Substitutions in a minibinder against D-alanyl-D-alanine carboxypeptidase

The target was a Bacillaceae D-alanyl-D-alanine carboxypeptidase: MKNKWTIPYICFILSGCGISGQEASEKTPADQVIEPPAENTEVIEEPGLPLEQNQDEENQPPAEENTDKNSANQDTNEEGNPQDEEEASDKPETVTPPAEPEKNNPESENQEPSIPTVANPTAITVMVNKSFKLPDSYRPADLARPSVAFVFGNQQLEKALLREEAARALENMFAQAKKEEITLLAASGFRSFETQTVLFENEVKQVGYEKASMAVAYPGTSEHQTGLAMDITAASVNYILTEEFGEKPEGKWLANNAHKFGFILRYPLGKESITGYQYEPWHFRYVGTEMATEIFENKLTLEEYVGQKQGV

The starting binder was: MDIDIDFADIDNYDDFYEALEEILDKVDPDGDFDKLGLSERKKILAELLEKTGNKGAARALLSMSFI

The predicted pose of the binder on its target:
Amino acid sequence: MKNKWTIPYICFILSGCGISGQEASEKTPADQVIEPPAENTEVIEEPGLPLEQNQDEENQPPAEENTDKNSANQDTNEEGNPQDEEEASDKPETVTPPAEPEKNNPESENQEPSIPTVANPTAITVMVNKSFKLPDSYRPADLARPSVAFVFGNQQLEKALLREEAARALENMFAQAKKEEITLLAASGFRSFETQTVLFENEVKQVGYEKASMAVAYPGTSEHQTGLAMDITAASVNYILTEEFGEKPEGKWLANNAHKFGFILRYPLGKESITGYQYEPWHFRYVGTEMATEIFENKLTLEEYVGQKQGV
Amino acid sequence: MDIDIDFADIDNYDDFYEALEEILDKVDPDGDFDKLGLSERKKILAELLEKTGNKGAARALLSMSFI
């Protein structure tokens, strides 16, 4: 028997407790609200640029038909021998006690995921998953609010933020979708290490460590901490995050077009054993147009792309 | 059933999830609801919220991501 306590019993209790008349969060906790930078930081890229490019191309009579005789001087410089030797200096004793007593309960981490930390946390192409984590304190320095529609409207929420490059690309993608009569809404972008820790620890309390690690990203392994991932939804699924989104016109449009704007469908159907996460048709990761196009055209995951580029 | 939780003070989903966990501890002492996956638990909680007139909270819960 899966469910001895049914929805009717729980509904009865909640109805009797006066839950009616309460609305969803009318405000976020102040400590989680990040004031986005003033919009004057991105105003400089106003569309004055397109006209200048047209002028240059129009003025060039075709006077250069490869008359450039670049004699390719392929000089391979001989490698110098860097003479480096051990001026071995004794490293001081490392008895650095832990900075402070853990406020967190050690049992929550005694399974001790020795997950390697990435060396390139600021890279647009960083790969974060169950096998590679961000530094605990990593927070992108260039977070900005994209000028797009959010499921939460104009609320000043940390989850509205993306890294600057990804934010501009998201705006372009949403604008192009709109021209094709596809209306997209952003639901959740940046998530801090601290917020992910709270989510993970709450699930551990509920179902234990093993089950929690299947449903909630371990802190540092969430792509949302990179500031390069955005969860996207639409009216066709009532603004929720659901697998049905992948079968809606909006989800299909994203799956077939996001790469043109540097985004990939990060957790595609049928790749769960490679990505380590379930199918998420709403989760899009910015990696830049060149990489996103290769991933899309070759039907890869980010993991597979990185593995192939390592010369295998 | 004796439930002493005031949802009027809940202003983020972490606090809401914690409060709902406290309710479940009182009404499901055998932990049968807890044996469900996170996605299924989310759907059931959202249905409870809708039926009790908390449609905004239900939508907000269903738009949360955990990965």
């Amino acid at each position: 028997m899966k469910n001895k306590w049914t929805i009717p019993y729980i509904c009865f209790i909640l109805s009797g407790c006066g839950i009616s008349g309460q609305e969803a969060s009318e405000k976020t906790p102040a400590d989680q609200v990040i004031e986005p930078p003033a919009e004057n930081t991105e105003v400089i890229e106003e569309p004055g640029l397109p006209l200048e490019q047209n002028q240059d191309e129009e003025n060039q009579p075709p006077a250069e038909e490869n008359t450039d005789k670049n004699s390719a001087n392929q000089d391979t410089n001989e490698e110098g021998n860097p003479q480096d030797e051990e001026e071995a200096s004794d490293k001081p004793e490392t008895v650095t006690p832990p900075a402070e007593p853990e406020k967190n309960n050690p049992e929550s981490e005694n399974q001790e995921p020795s997950i390697p930390t990435v060396a390139n946390p600021t890279a647009i192409t960083v790969m974060v998953n169950k096998s590679f984590k961000l530094p605990d304190s990593y927070r992108p320095a260039d977070l900005a609010r994209p000028s797009v529609a959010f499921v939460f409207g104009n609320q000043q929420l940390e989850k509205a933020l993306l890294r600057e490059e990804a934010a501009r690309a998201l705006e372009n993608m949403f604008a192009q979708a709109k021209k094709e009569e596809i209306t997209l809404l952003a639901a959740s972008g940046f998530r801090s290490f601290e917020t992910q820790t709270v989510l993970f620890e709450n699930e551990v309390k509920q179902v234990g460590y093993e089950k929690a690690s299947m449903a909630v990203a371990y802190p540092g392994t969430s792509e949302h901490q990179t500031g390069l991932a955005m969860d996207i939804t639409a009216a066709s699924v009532n603004y929720i995050l659901t697998e049905e989104f992948g079968e809606k016109p909006e989800g299909k449009w994203l799956a077939n077009n996001a790469h043109k704007f540097g985004f990939i469908l990060r957790y595609p159907l049928g790749k769960e054993s490679i990505t380590g996460y379930q199918y998420e048709p709403w989760h899009f990761r910015y990696v830049g147009t060149e990489m996103a196009t290769e991933i899309f055209e070759n039907k890869l995951t980010l993991e597979e792309y990185v593995g192939q580029k390592q010369g295998v | 059933m004796d439930i002493d939780i005031d949802f009027a003070d809940i202003d983020n989903y972490d606090d809401f999830y914690e409060a709902l966990e406290e309710i479940l501890d009182k009404v499901d002492p055998d932990g049968d609801f807890d044996k469900l996956g996170l996605s299924e638990r989310k759907k059931i909680l959202a249905e409870l919220l809708e039926k009790t007139g908390n449609k905004g909270a239900a939508r907000a819960l269903l738009s949360m991501s955990f990965i």

None of these binders was made or assayed, so all structures and outcomes are predictions.

Step 1. The starting binder, the first template, received D14N, L62K and I67R, and its rank held about level. In helix 1, N14 gained a hydrogen bond to target N202, while K62 in helix 3 kept the leucine's contacts with target I240 and L241. The terminal R67 formed a salt bridge with target E280 but left target Y267. As the pose shifted, binder Y13 gained contacts and binder F66 lost target V216 and A217, so gains and losses may have cancelled. The template was unchanged.

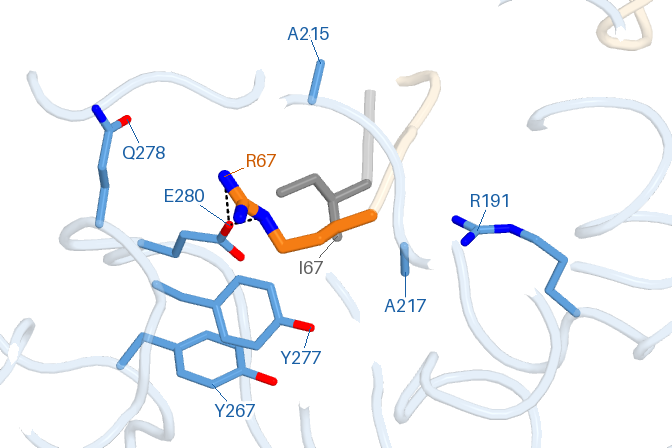
I67R near target R191, Y267, Y277 and E280, with the old side chain gray, the new one orange and target residues blue. Throughout, dashed lines are the polar contacts of just the one model drawn; the discussion ignores those that don't recur across predictions.

Step 2. D14G scored about even with the template and was not kept. The aspartate had no stable contact, and the glycine only grazed target V198, suggesting that the interface depended little on this side chain.

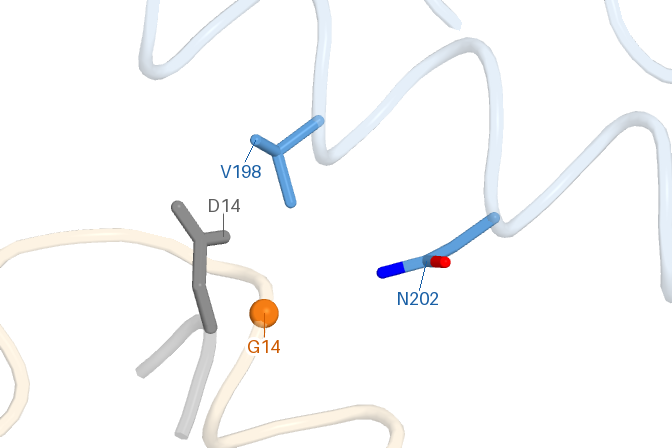
D14G near target V198 and N202, with the old binder overlaid on the new pose.

Step 3. With the loop substitutions D28L, D30P and S65N, the design ranked lower and was dropped. In the template, D28 lay against target W5, D30 paired with target K4, and S65 hydrogen-bonded to target R191, H224 and D231. The variant could not be placed reliably. Losing the salt bridge or crowding the serine's polar site might explain this, but the effects were not separated.

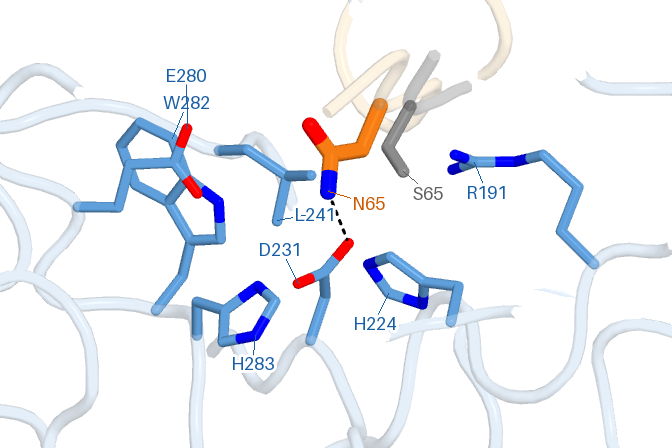
S65N among target R191, H224 and D231.

Step 4. D14N, L24K and A60Y together improved the modelled interface, giving a new template with a different pose. In helix 3, A60 had made no lasting contact, whereas Y60 rested against target L157 and K159, plausibly because a ring can cover a leucine and the nonpolar stem of a lysine. In helix 1, N14 brushed target V198 and N202, and K24 gave up the leucine's faint contact with target I10. The tyrosine made the clearest new contacts, though it was never tried alone.

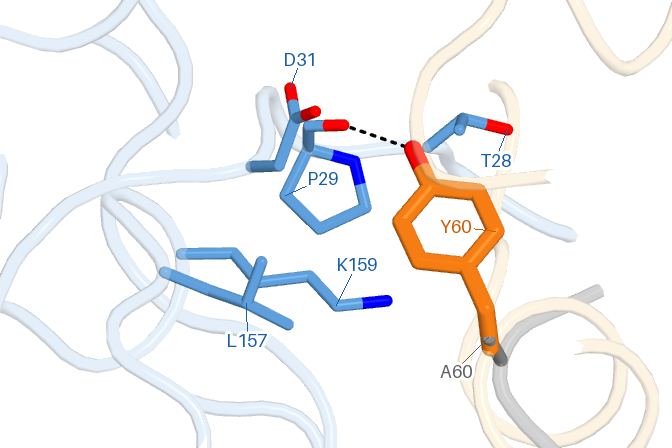
A60Y beside target L157 and K159, with the old binder overlaid on the new pose.

Step 5. G56E, in helix 3, left the rank essentially unchanged and was not adopted. Neither residue engaged the target consistently, although the pose moved and binder F66 lost its packing against target V216.

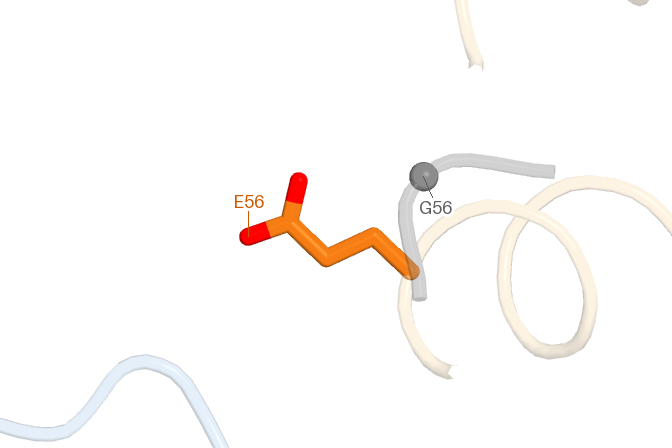
G56E with the old binder overlaid on the new pose and no target residue near enough to draw.

Step 6. The helix 2 substitution K43R scored above the template and was carried forward. It preserved the positive charge, and neither side chain held a persistent contact with the target. The pose shifted, but the contacts did not explain the gain.

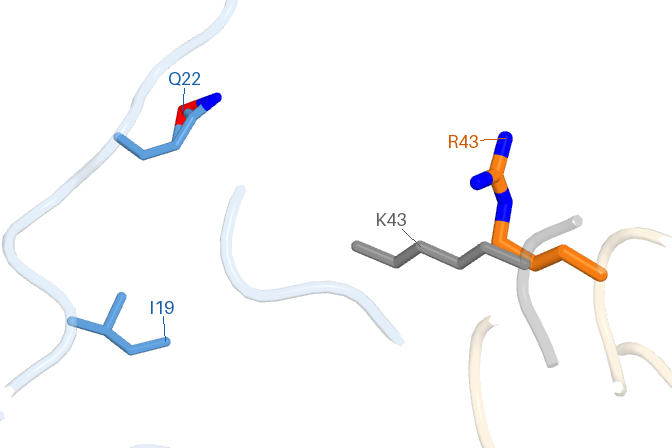
K43R with target I19 and Q22.

Step 7. A variant with K55E, M64V and I67R was far inferior by the score and was discarded. In the template, K55 in helix 3 had no regular partner, M64 lightly touched target K159 and L241, and I67 lay against target Y277 while its backbone bonded to target R191 and S222. No dependable pose emerged for the variant, so this step could not show which substitution was responsible.

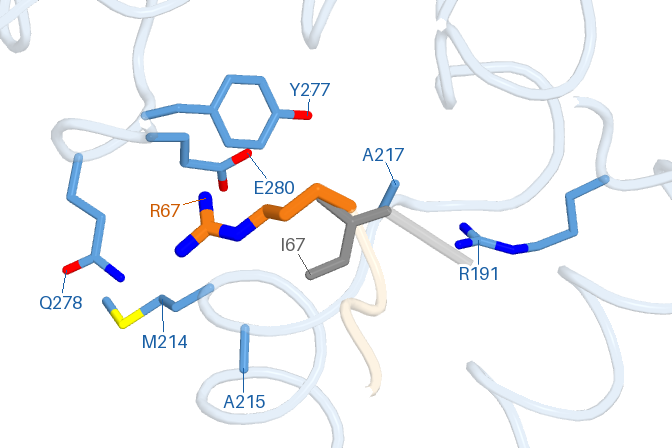
I67R near target R191, Y277 and E280.

Step 8. After D28S and L38F, the modelled interface deteriorated sharply, and the template stood. Binder position 28 had no stable contact before or after. In helix 2, F38 kept the leucine's packing against target E203 and added target A215. Elsewhere, binder S65 gained a hydrogen bond to target H224, among other changes, while binder Y60 lost its backbone hydrogen bond with target K159. The bulkier ring may have nudged the binder aside, but these mixed changes hardly accounted for so large a drop.

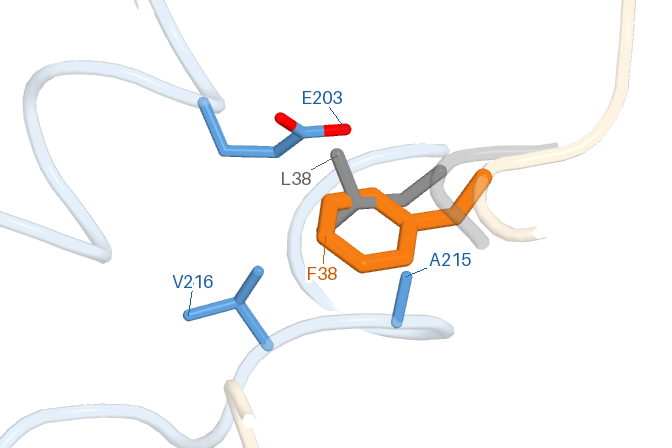
L38F near target E203, A215 and V216, with the old binder overlaid on the new pose.

Step 9. R59M ranked alongside the template, which was retained. The helix 3 arginine had lain against target V151 and Y239; methionine kept only V151, while binder I67 gained packing against target E280. A positive charge at position 59 therefore appeared dispensable.

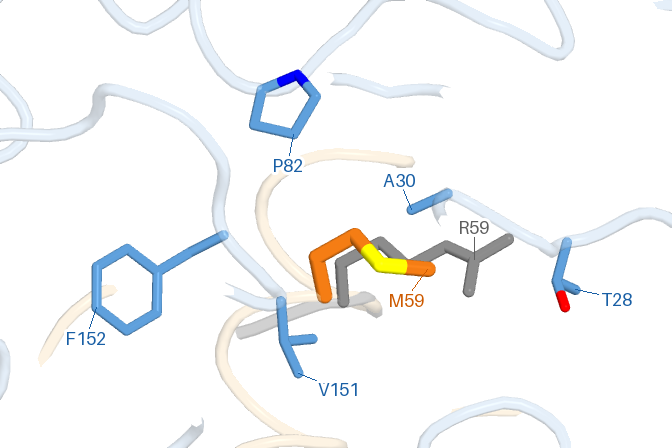
R59M near target V151 and F152, with the old binder overlaid on the new pose.

Step 10. K55E alone scored far below the template and was rejected. K55 had no settled contact, yet the variant could not be positioned with confidence. The contacts offered no explanation, although reversing a charge might act at longer range. On this template the substitution was damaging by itself, so it could have accounted for step 7.

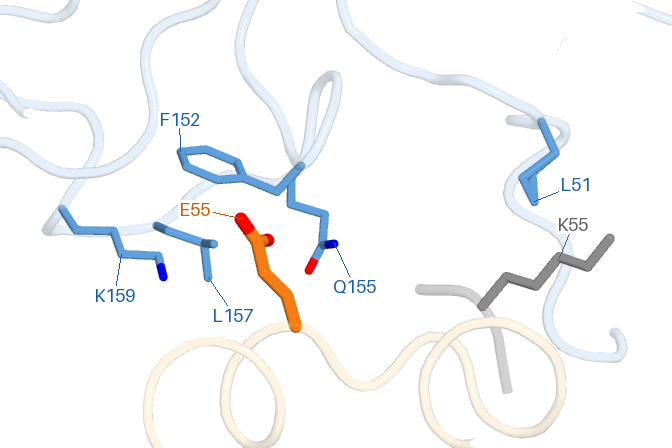
K55E near target F152, Q155, L157 and K159, with the variant overlaid on the earlier design's pose.

Step 11. Combining L62K with I67H gave a design that ranked higher and became the template. L62 had only skimmed the target loop from N238 to L241, whereas K62 hydrogen-bonded to target N238 and packed against target Y239 and I240, as suits a long chain with a polar tip. H67 kept the isoleucine's contacts, added packing against target V216, and hydrogen-bonded to target E280 and the backbone of target A215. Either substitution could have supplied the gain; L62K had also been part of the neutral step 1.

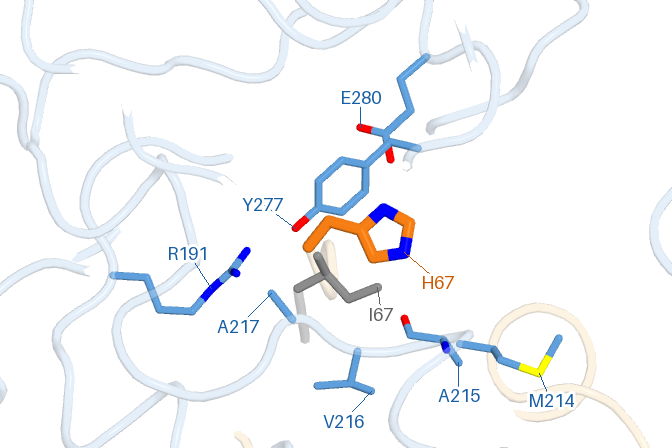
I67H among target R191, A215, V216, Y277 and E280.

Step 12. D34L, A46I and H67R proved superior by the score, and all were carried forward. L34, in a loop, settled against target Q206, which the aspartate had only brushed, while position 46 in helix 2 stayed out of regular contact. R67 gave up target A215 and V216 but turned the hydrogen bond with target E280 into a salt bridge. In the shifted pose, binder L38 reached target A215 and binder R41 bonded to target Q206. Charge pairing and closer packing may both have helped, although arginine at position 67 had brought no net gain in steps 1 and 7.

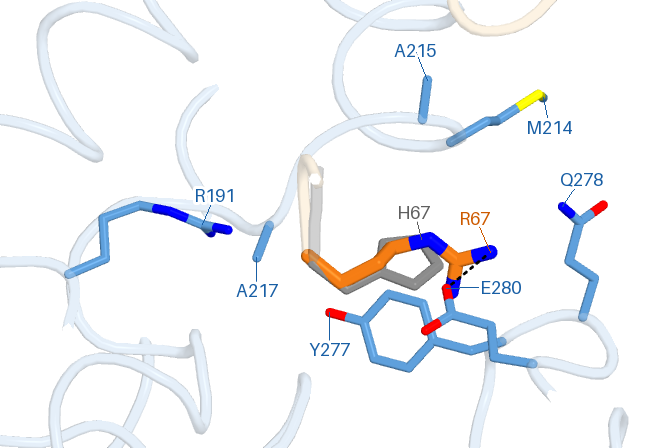
H67R among target R191, A215, Y277 and E280.

Step 13. E18K made no appreciable difference to the rank and was left out. Neither side chain at this helix 1 position held on to the target, which probably explained why the charge reversal was tolerated.

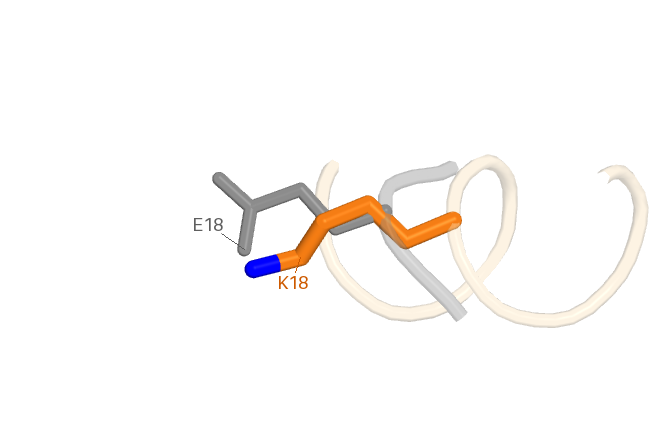
E18K, with no target residue near enough to draw.

Step 14. Y17F, E22K and K55E together scored on a par with the template, which stayed. In helix 1, F17 kept the tyrosine's packing against target L199, N202, E203 and Q206 but lost its hydrogen bond to E203, suggesting that the ring mattered more than the hydroxyl. Binder position 22 remained without a partner. E55 lost the contact that K55 had by then formed with target N66, and binder L38 left target A215. Unlike in steps 7 and 10, K55E was tolerated, perhaps because the template had changed or because E22K offset its charge.

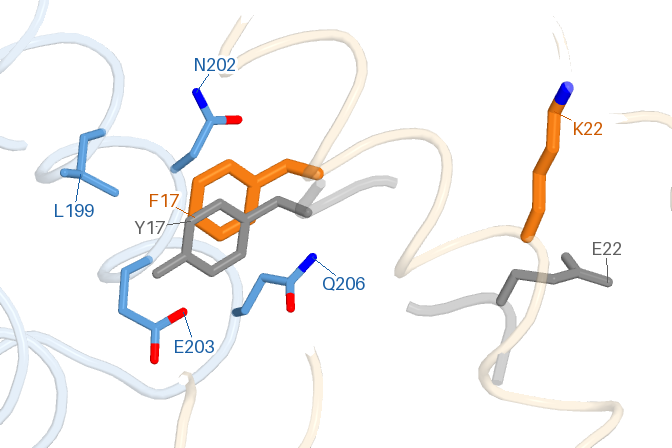
Y17F and E22K with target L199, N202, E203 and Q206.

The best design came from step 12 and differed from the start by D14N, L24K, D34L, K43R, A46I, A60Y, L62K and I67R. It ranked far higher than the start, and its interface was predicted with confidence.

Its sequence was: MDIDIDFADIDNYNDFYEALEEIKDKVDPDGDFLKLGLSERKRILIELLEKTGNKGAARYLKSMSFR

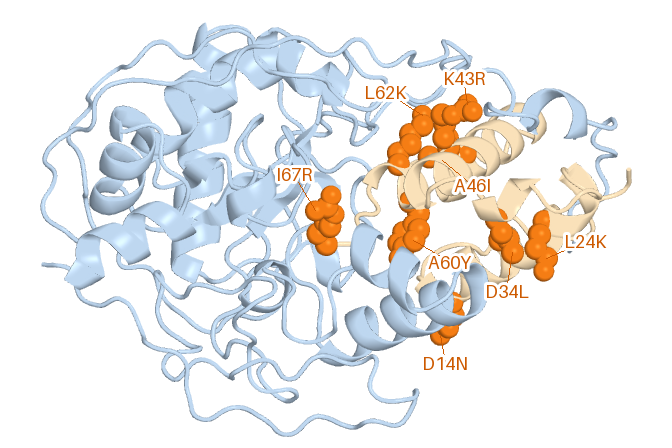
The whole final complex, with the target pale blue, the binder pale orange and the side chains that differ from the start as orange spheres.

The predictions favored a binder whose C-terminal loop offered a small polar S65 to target R191 and D231, an aromatic F66 to target L199 and V216, and a side chain at position 67 able to bond with target E280, as histidine and arginine did. Along the target helix from T195 to Q206, the best design used rings at binder positions 13 and 17, leucines at 34 and 38, and R41 paired with target E203. In helix 3, it used Y60 against target L157 and K159, and the long, polar-tipped K62 against target N238 to I240. These preferences rested on contacts and grouped substitutions; only K43R raised the rank alone, for no evident reason. The predictions disfavored D28S with L38F, the combination of D28L, D30P and S65N, and K55E, which was tolerated only on a later template alongside other substitutions.